# An antibody Fv against a Streptomyces PadR regulator

We began with an antibody Fv lying across the helices, strands and loops of its target, a PadR family transcriptional regulator from Streptomyces.

Target: MEETSTPRAQWLRGVLDMCLLALMAEAPVYGYEMTVRLAKAGLDVADGSIYPALARLRKRELVTVERRSGGGGPARTYYMPSEAGLRMLRSWSRDWGAFATSIHTIIGPPAREES

Starting design: VH: QVQLVQSGAEVKKPGASVKVSCKASGYTSDFSAVNWVRQAPGQGLEWMGWIGTLLDKKDYAQKVQGRVTMTADTSTSTAYMDLRSLRSDDTAVYYCARYVFSPSFDSYFVWGQGTTVTVSS VL: DIVMTQTPLSLSVTPGQPASISCKSSQSRNQSLAPFRFYWYLQKPGQPPQLLIYEASNRFSGVPDRFSGSGSGTDFTLKISRVEAEDVGIYYCMQYLFLQLTFGQGTKVEIK

In silico complex, binder last:
């Protein structure tokens, strides 16, 4: 493992599976699209880091996949939550809410950001 | 098979609010997002925002940000769009569109029939 | 913001003749998600939009084979090989990107 992992990268690894499942819950999505949407949310992920997470989700049967081609582009693997995946996402999202609240009880409320 | 049925036409005065409903019938999945799109007379289609029905997630178009609230009631399979501080340029047909899945991962939107909202003094 | 530009905005077509509608996205090519979430709709008066083509080139169930879609990157085309009276209406391209729906201006197709 690289010693240069940032604290933010370490935190993301702990929640990446949940984030990926959430991204596909609204519409089937493929890997590159997930990377783009994570980046737009301010979450930098190396392209290679999402595919092991997608493989974990698939192995746990939390996602289903379909390989599609069309429109003159290369075939892509689309990801969609399974029924178990939807139940897990709901549970994970709730548990994350409680966890984040506990953390902010200790470190104080989130700082206000100017953007 | 899946159908979206919207509430009836509304006539409002400037400054009032309108709440449009969109009920899914024949639909068994609760997690798909509901998008709202409007079309002013003689104009094209304009996206207003969406609400997720599984998580408490939503996003609104900049043009209506601050004046719109979208909600969903999964127990009745009904989504709502509440637009406040109405202006004459809010006169439009308001559509809900719900993202649906097929067994082969075909993804597409099913559209409601539209709700005409007229804002006139 | 993404802008979808349709050309032409209006077509008057002799029955049985072909029609072609172009749609260009202002999305940069390095942010383009190619055709994966590109759609064509037909809207008849007083009706909601009807899906014709999904993922740029796939005909939706029940859509006649005279309709075809093509394109990649930022340029997409809908073709009607032989226009019939029932094809009259306003055609919209749509891109579903970053959970937002972006529509072209519409192309009105009429029979002359």
């Amino acid at each position: 493992m690289e010693e240069t992992s940032t604290p933010r990268a370490q935190w993301l690894r702990g929640v990446l599976d949940m984030c990926l499942l959430a991204l596909m819950a609204e519409a089937p999505v493929y890997g590159y699209e997930m990377t783009v949407r994570l980046a737009k949310a301010g979450l930098d992920v190396a392209d290679g880091s999402i595919y092991p997470a997608l493989a974990r989700l698939r192995k746990r049967e939390l996602v289903t996949v379909e390989r599609r081609s069309g429109g003159g582009g290369p075939a892509r693997t689309y990801y969609m939550p399974s029924e178990a995946g939807l139940r897990m996402l709901r549970s994970w999202s709730r548990d994350w809410g409680a966890f984040a609240t506990s953390i902010h009880t200790i470190i104080g409320p989130p700082a206000r950001e100017e953007s | 098979q899946v159908q979206l049925v919207q509430s009836g036409a509304e006539v409002k005065k400037p400054g009032a609010s309108v709440k449009v409903s969109c009920k899914a019938s024949g639909y068994t999945s609760d997690f798909s997002a509901v998008n709202w799109v409007r079309q002013a007379p003689g104009q094209g289609l304009e996206w207003m925002g969406w609400i997720g029905t599984l998580l408490d997630k939503k996003d609104y178009a900049q043009k209506v940000q601050g004046r719109v609230t979208m909600t969903a009631d999964t127990s009745t399979s009904t989504a709502y769009m509440d637009l406040r501080s109405l202006r004459s340029d809010d006169t439009a047909v308001y559509y809900c569109a719900r993202y649906v899945f097929s067994p082969s991962f075909d993804s597409y939107f099913v559209w409601g029939q539209g709700t005409t909202v007229t804002v006139s003094s | 913001d993404i802008v979808m530009t349709q050309t032409p905005l209006s077509l008057s077509v002799t029955p049985g003749q072909p029609a072609s509608i172009s749609c260009k996205s202002s999305q940069s090519r390095n942010q383009s998600l190619a055709p994966f979430r590109f759609y064509w709709y037909l809207q008849k008066p007083g009706q909601p939009p009807q899906l014709l083509i999904y993922e740029a080139s796939n005909r939706f169930s029940g859509v006649p084979d005279r309709f075809s879609g093509s394109g990649s990157g930022t340029d997409f085309t809908l073709k009607i090989s032989r226009v019939e009276a029932e094809d009259v209406g306003i055609y919209y391209c749509m891109q579903y990107l970053f959970l937002q729906l972006t529509f072209g201006q519409g192309t009105k197709v009429e029979i002359k």

The structures and binding outcomes here were all computed, not measured, so take them as predictions. Numbering is sequential along each chain. Binder residues carry VH or VL, and unlabelled residues belong to the target.

VH Phe31 and VH Leu55 rested on a helical patch formed by Ala25, Leu86 and Leu89, while VH Tyr99 and VH Phe101 met the loop at Pro28. VL Phe98 lay along the helix bearing Val36. Salt bridges joined VL Arg37 to Glu33 and VL Glu55 to Arg68. Each trial was compared with the best design so far, the parent.

## Trial 1

First came VH p.Phe101Tyr + VL p.Ala56Val. The phenylalanine touched Pro28 and Met80; the alanine had no lasting contact. Following these edits, predicted binding was essentially unaltered, and the parent stayed. The tyrosine kept both partners, suggesting room for a hydroxyl, while the valine only grazed Gly71.

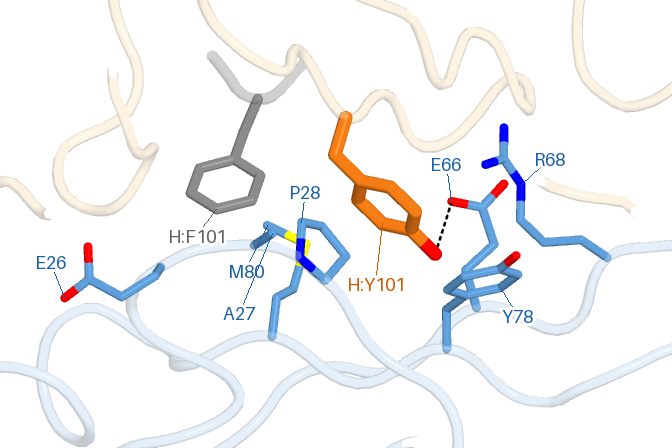
VH p.Phe101Tyr near Pro28 and Met80, with the old side chain gray, the new one orange and target residues blue. Dashes in these pictures mark polar contacts in a single prediction; the description keeps to bonds found in a majority of the models.

## Trial 2

VH p.Phe31Arg + VH p.Tyr99Arg replaced one ring on Ala25 and Leu86 and another on Ala27 and Pro28. The pair seemed to hurt predicted binding and was dropped. No reliable pose emerged, though charged side chains plausibly suited these nonpolar patches poorly.

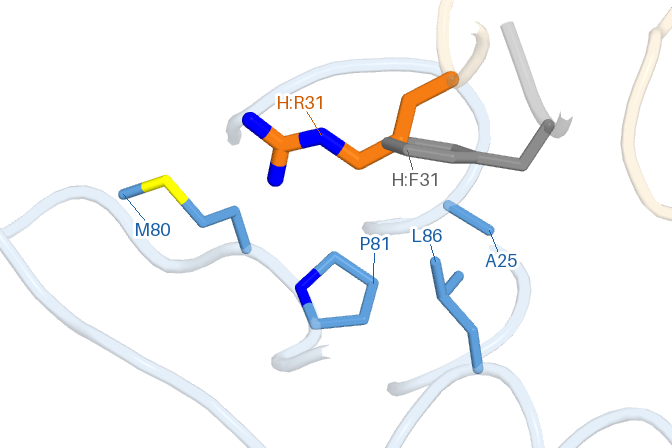
VH p.Phe31Arg, shown with Ala25, Pro81 and Leu86.

## Trial 3

VL p.Asn30Leu + VL p.Phe98Leu changed an asparagine that brushed Tyr32 and a ring lying on Val36, Arg37 and Lys40. Against the parent, this was predicted to make a better binder, and both edits were carried forward. VL Leu30 settled against Tyr32 and Val36, while VL Leu98 kept the ring's partners. Extra nonpolar cover on this helix may have helped, though neither edit was tested alone.

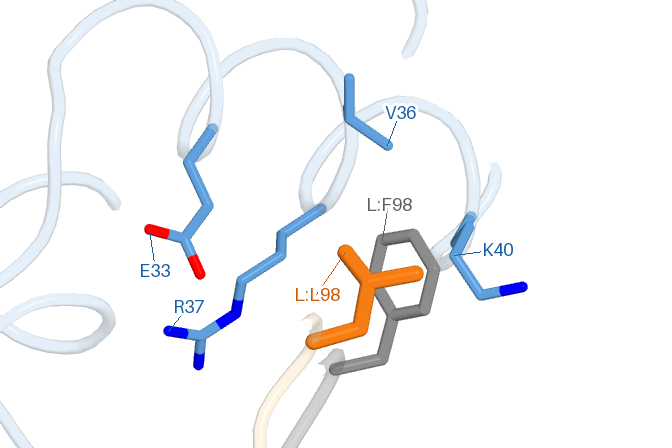
VL p.Phe98Leu beside Val36, Arg37 and Lys40.

## Trial 4

Next came VH p.Ser107Arg + VL p.Phe36Met. The serine skimmed Arg68 and Tyr78; the ring met Tyr30, Arg68, Gly70 and Arg76. The computed outcome was a wash, so the parent stayed. VH Arg107 reached Tyr78 and paired with Glu66, but sat near Arg68, so attraction and repulsion may have cancelled. The methionine still touched Tyr30 and Arg68.

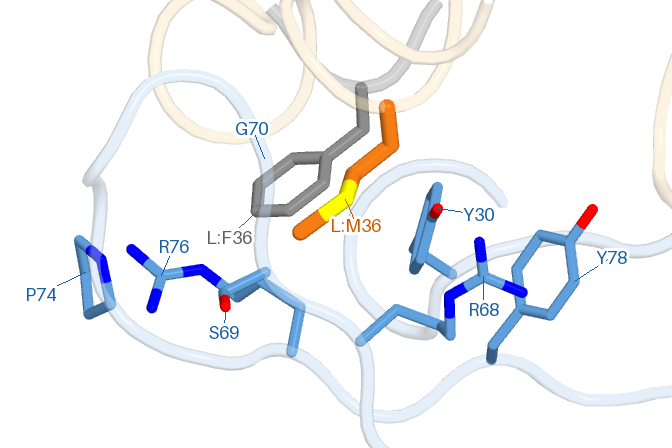
VL p.Phe36Met among Tyr30, Arg68 and Ser69.

## Trial 5

In VH p.Tyr99Asn + VL p.Arg37Leu + VL p.Ala56Ser, the outgoing tyrosine covered Ala27 and Pro28 and hydrogen-bonded to Tyr78. The arginine engaged Glu33, Tyr30 and the Pro28 backbone, and the alanine grazed Gly71. With these edits installed, the Fv was predicted to be a far inferior binder and was set aside. It could not be placed with confidence; stripping two partners from the Pro28 loop was a plausible cause.

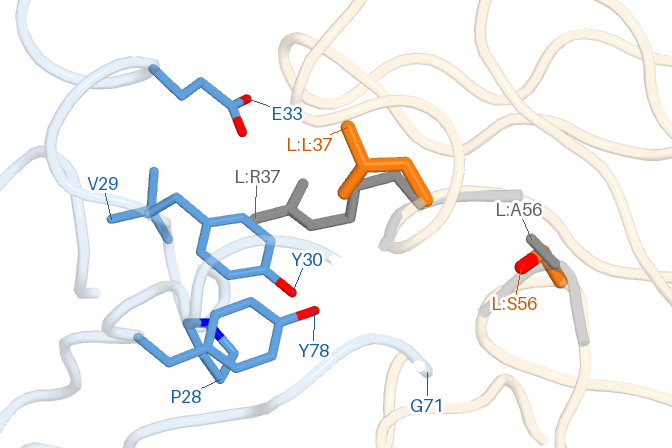
VL p.Arg37Leu + VL p.Ala56Ser, shown with Pro28, Glu33 and Gly71.

## Trial 6

Before VH p.Ser32Tyr + VH p.Asp106Lys + VL p.Leu99Met, the serine just reached Ala25 and Glu26, the aspartate skimmed Arg68, and the leucine rested on Glu26 and Arg37. The prediction was favorable, and this became the parent. The tyrosine covered Ala27 and Pro28, the methionine added Ala27, and the lysine remained peripheral. Fuller packing around that loop was the likely shared benefit.

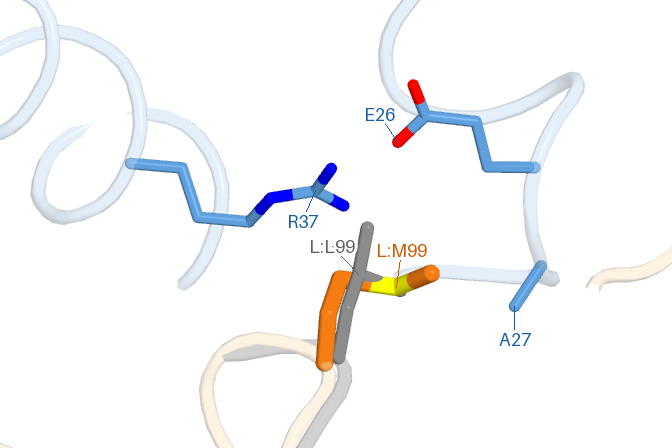
VL p.Leu99Met beside Glu26, Ala27 and Arg37.

## Trial 7

VH p.Lys106Glu + VL p.Leu97Arg altered residues in glancing contact with Arg68 and Glu33, respectively. Following the edits, modelled binding was about the same, and neither was kept. The glutamate hardly reached Arg68 and the new arginine found no steady partner, so both charges probably sat too far out to matter.

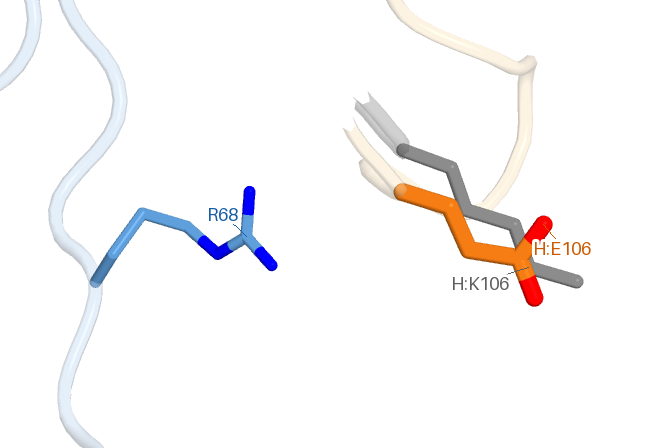
VH p.Lys106Glu, shown with Arg68.

## Trial 8

VH p.Phe105Lys + VL p.Phe36Gly removed two rings. The first residue made a backbone hydrogen bond with Arg68; the second touched Tyr30, Arg68, Ser69 and Arg76. The pair seemed binding-neutral in the prediction, leaving the parent in place. The lysine kept the bond and leaned on Glu66, while the glycine lost contact. The contacts did not explain why that loss cost so little.

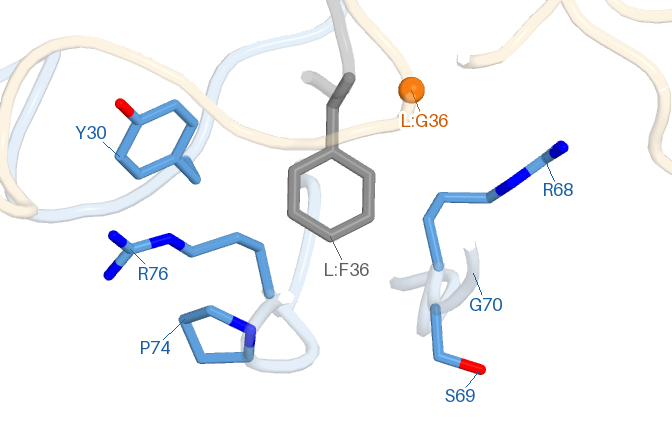
VL p.Phe36Gly, shown with Tyr30, Arg68 and Arg76.

## Trial 9

VH p.Phe31Arg + VH p.Ala33Tyr + VL p.Glu55Leu changed the ring on Leu86, an alanine hydrogen-bonded backbone to backbone with Glu26, and the acid paired with Arg68. Against the parent, this was predicted to leave a far poorer binder, and it was dropped. Each new residue touched the same partner, but the hydrogen bond and salt bridge were gone. A new bridge from VH Asp30 to Arg90 apparently could not compensate.

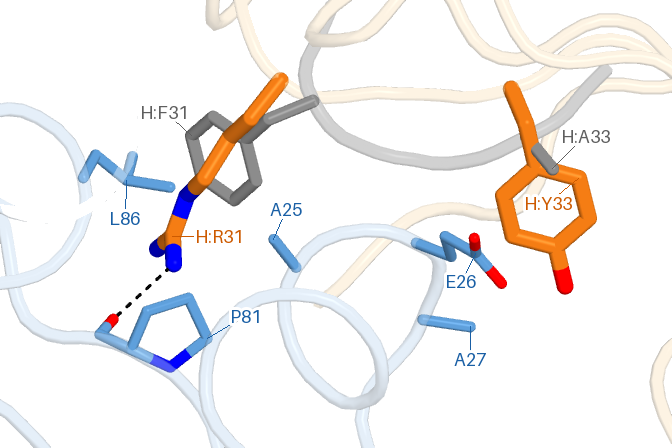
VH p.Phe31Arg + VH p.Ala33Tyr near Glu26 and Leu86.

## Trial 10

VL p.Phe36Ile + VL p.Arg37Lys replaced the ring on Tyr30, Arg68, Ser69 and Arg76, and the arginine engaging Pro28, Tyr30 and Glu33. The computed outcome was a loss, so the parent stayed. The lysine preserved the hydrogen bond and salt bridge, and the isoleucine met Arg68 and Tyr78. Neither covered Tyr30, which may have been the cost.

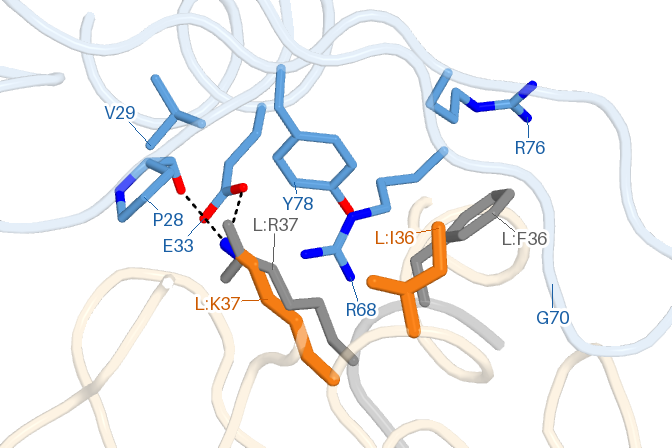
VL p.Phe36Ile + VL p.Arg37Lys near Pro28, Glu33 and Arg68.

## Trial 11

VH p.Ser107Gln + VL p.Tyr96Phe changed a serine just brushing Arg68 and Tyr78 and a tyrosine on Ala27. With both installed, the Fv was predicted to be a superior binder and became the parent. The glutamine hydrogen-bonded to Tyr30 and lay against Tyr78, while the phenylalanine kept Ala27. A longer, uncharged polar side chain plausibly suited the space near Arg68, although the two edits were never separated.

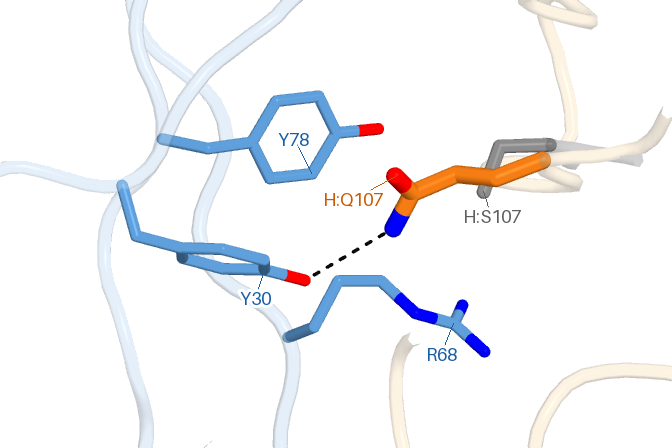
VH p.Ser107Gln among Tyr30, Arg68 and Tyr78.

## Trial 12

Before VH p.Phe31Leu + VH p.Leu54Ile, the ring touched Ala25, Pro81 and Leu86, and the leucine touched Leu89 and Arg90. The prediction was unfavorable, and the parent stayed. VH Leu31 lost steady contact, while VH Ile54 shifted onto Ala25, Glu26 and Leu86. New backbone hydrogen bonds with Glu26 apparently did not make up for the missing ring and a lost bond to Tyr30.

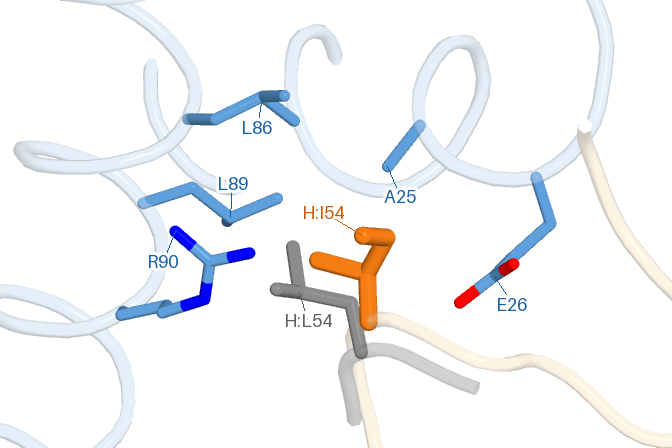
VH p.Leu54Ile, shown with Ala25, Glu26, Leu86 and Arg90.

## Trial 13

VH p.Phe31Ile + VL p.Glu55Gln replaced that same ring and the acid paired with Arg68. Following these edits, predicted binding was greatly reduced, and both were dropped. The isoleucine kept Pro81 and Leu86 but not Ala25, and the glutamine offered Arg68 only a hydrogen bond. Losing the charge was a likely cause, as in trial 9, but both trials also replaced VH Phe31.

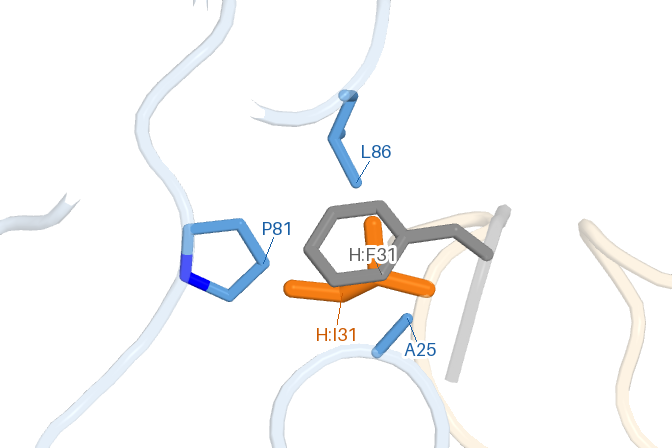
VH p.Phe31Ile near Ala25, Pro81 and Leu86.

## Trial 14

VH p.Leu54Val + VL p.Gln31Glu changed the leucine on Leu89 and Arg90 and a glutamine with no lasting contact. The pair seemed to help predicted binding and was carried forward. The valine nestled against Ala25, Leu86 and Arg90, while the glutamate found no partner. The smaller side chain may have fitted better beside VH Phe31, though a longer-range charge effect remained possible.

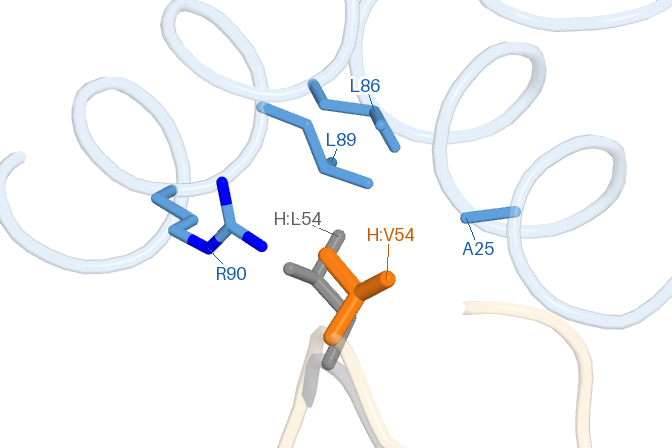
VH p.Leu54Val among Ala25, Leu86, Leu89 and Arg90.

## Trial 15

VH p.Tyr32His + VH p.Gln107Ser replaced the tyrosine on Ala27 and Pro28 and the glutamine engaging Tyr30 and Tyr78. Relative to the parent, the computed outcome was a loss, and neither edit was kept. The histidine only grazed Glu26, and the serine only Arg68. Contacts gained in trials 6 and 11 had vanished together, which probably explained the decline.

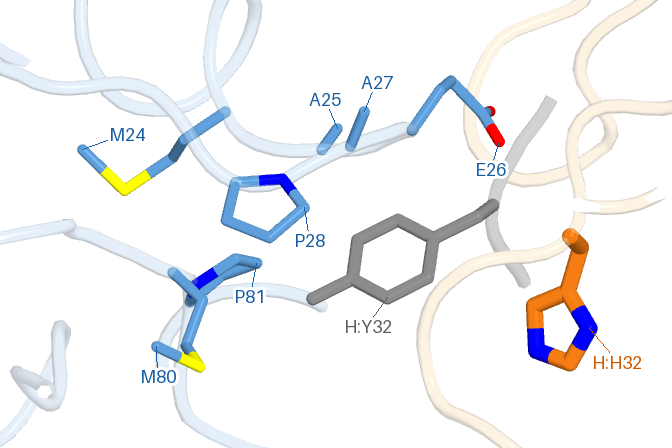
VH p.Tyr32His, shown with Glu26, Ala27 and Pro28.

## Trial 16

VH p.Phe31Asn + VH p.Phe105Ser + VL p.Met99Leu changed the ring on Pro81 and Leu86, the residue sharing a backbone hydrogen bond with Arg68, and the methionine on Glu26, Ala27 and Arg37. With these installed, the Fv was expected to be a far inferior binder, so the parent stayed. The serine kept the bond, but the asparagine made only faint contacts and the leucine retained just Arg37. Thinner packing and a lost salt bridge from VH Lys57 to Glu26 probably both contributed.

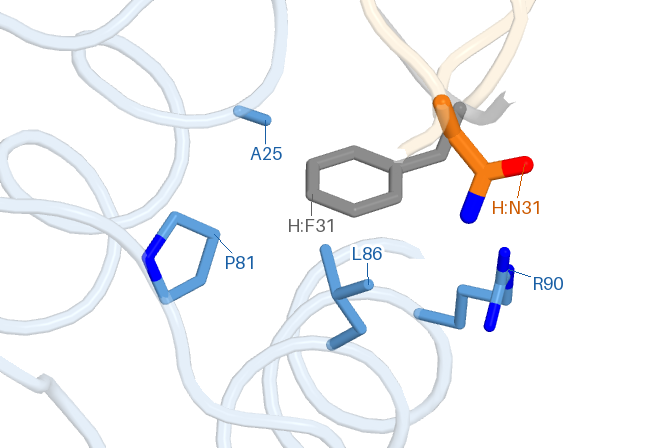
VH p.Phe31Asn, shown with Ala25, Pro81 and Leu86.

## Trial 17

Before VL p.Leu33Tyr + VL p.Arg37Tyr + VL p.Leu97Ile, the first leucine touched Tyr30, Glu33 and Arg76, the arginine engaged Pro28, Tyr30 and Glu33, and the second leucine brushed Glu33. The prediction showed essentially no effect, and the parent stayed. VL Tyr37 and VL Ile97 had no steady partners, but VL Tyr33 spread across Tyr30, Tyr32, Pro74 and Arg76, perhaps offsetting the lost salt bridge.

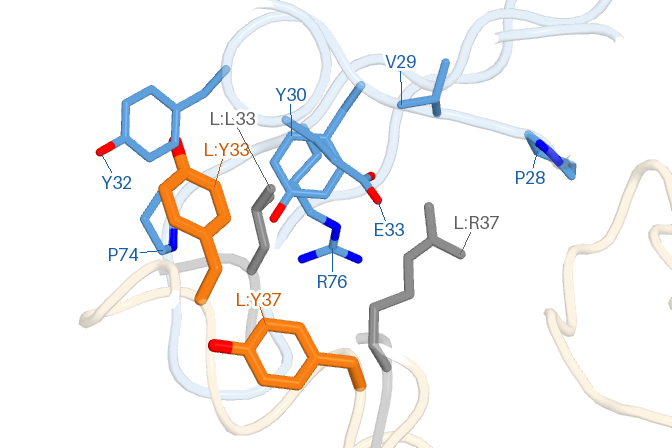
VL p.Leu33Tyr + VL p.Arg37Tyr, shown with Tyr30, Tyr32, Glu33 and Pro74.

## The resulting design

The best design came from trial 14 and also carried the edits of trials 3, 6 and 11. It was predicted to bind far better than the start, with a confidently modelled interface.

Final design: VH: QVQLVQSGAEVKKPGASVKVSCKASGYTSDFYAVNWVRQAPGQGLEWMGWIGTVLDKKDYAQKVQGRVTMTADTSTSTAYMDLRSLRSDDTAVYYCARYVFSPSFKQYFVWGQGTTVTVSS VL: DIVMTQTPLSLSVTPGQPASISCKSSQSRLESLAPFRFYWYLQKPGQPPQLLIYEASNRFSGVPDRFSGSGSGTDFTLKISRVEAEDVGIYYCMQFLLMQLTFGQGTKVEIK

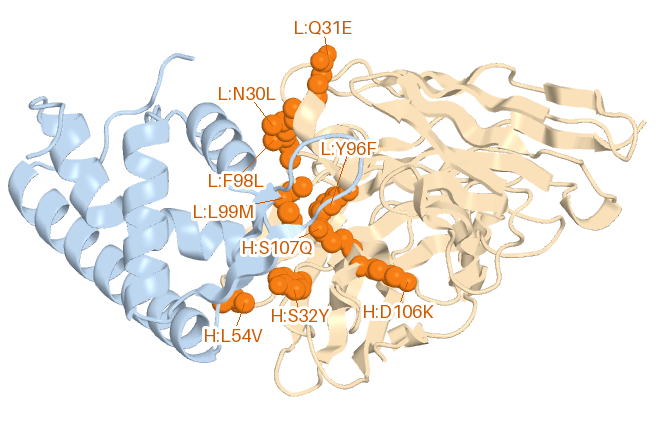
The whole final complex, with the target pale blue, the binder pale orange and side chains that differ from the start as orange spheres.

So what did this target want? The predictions favored broad nonpolar cover: aromatic rings at VH 32 and VH 99 on the Pro28 loop, methionine at VL 99 and phenylalanine at VL 96 on Ala27, and leucines at VL 30 and VL 98 along the Val36 helix. Around Leu86 they favored phenylalanine at VH 31 beside a compact valine at VH 54. Every design that replaced VH Phe31 fared worse, although edits always came in groups, so each position's role remained an inference.

Among polar contacts, they favored glutamate at VL 55 facing Arg68 and glutamine at VH 107 reaching Tyr30. Arginine at VL 37 suited Glu33 and Tyr30, yet was dispensable in one combination, as were the rings at VL 36 and VH 105.

The predictions argued against putting charged or small polar side chains on the nonpolar patches, neutralizing VL Glu55, or uncovering Tyr30, and they offered little reward for charges that fell short of a partner.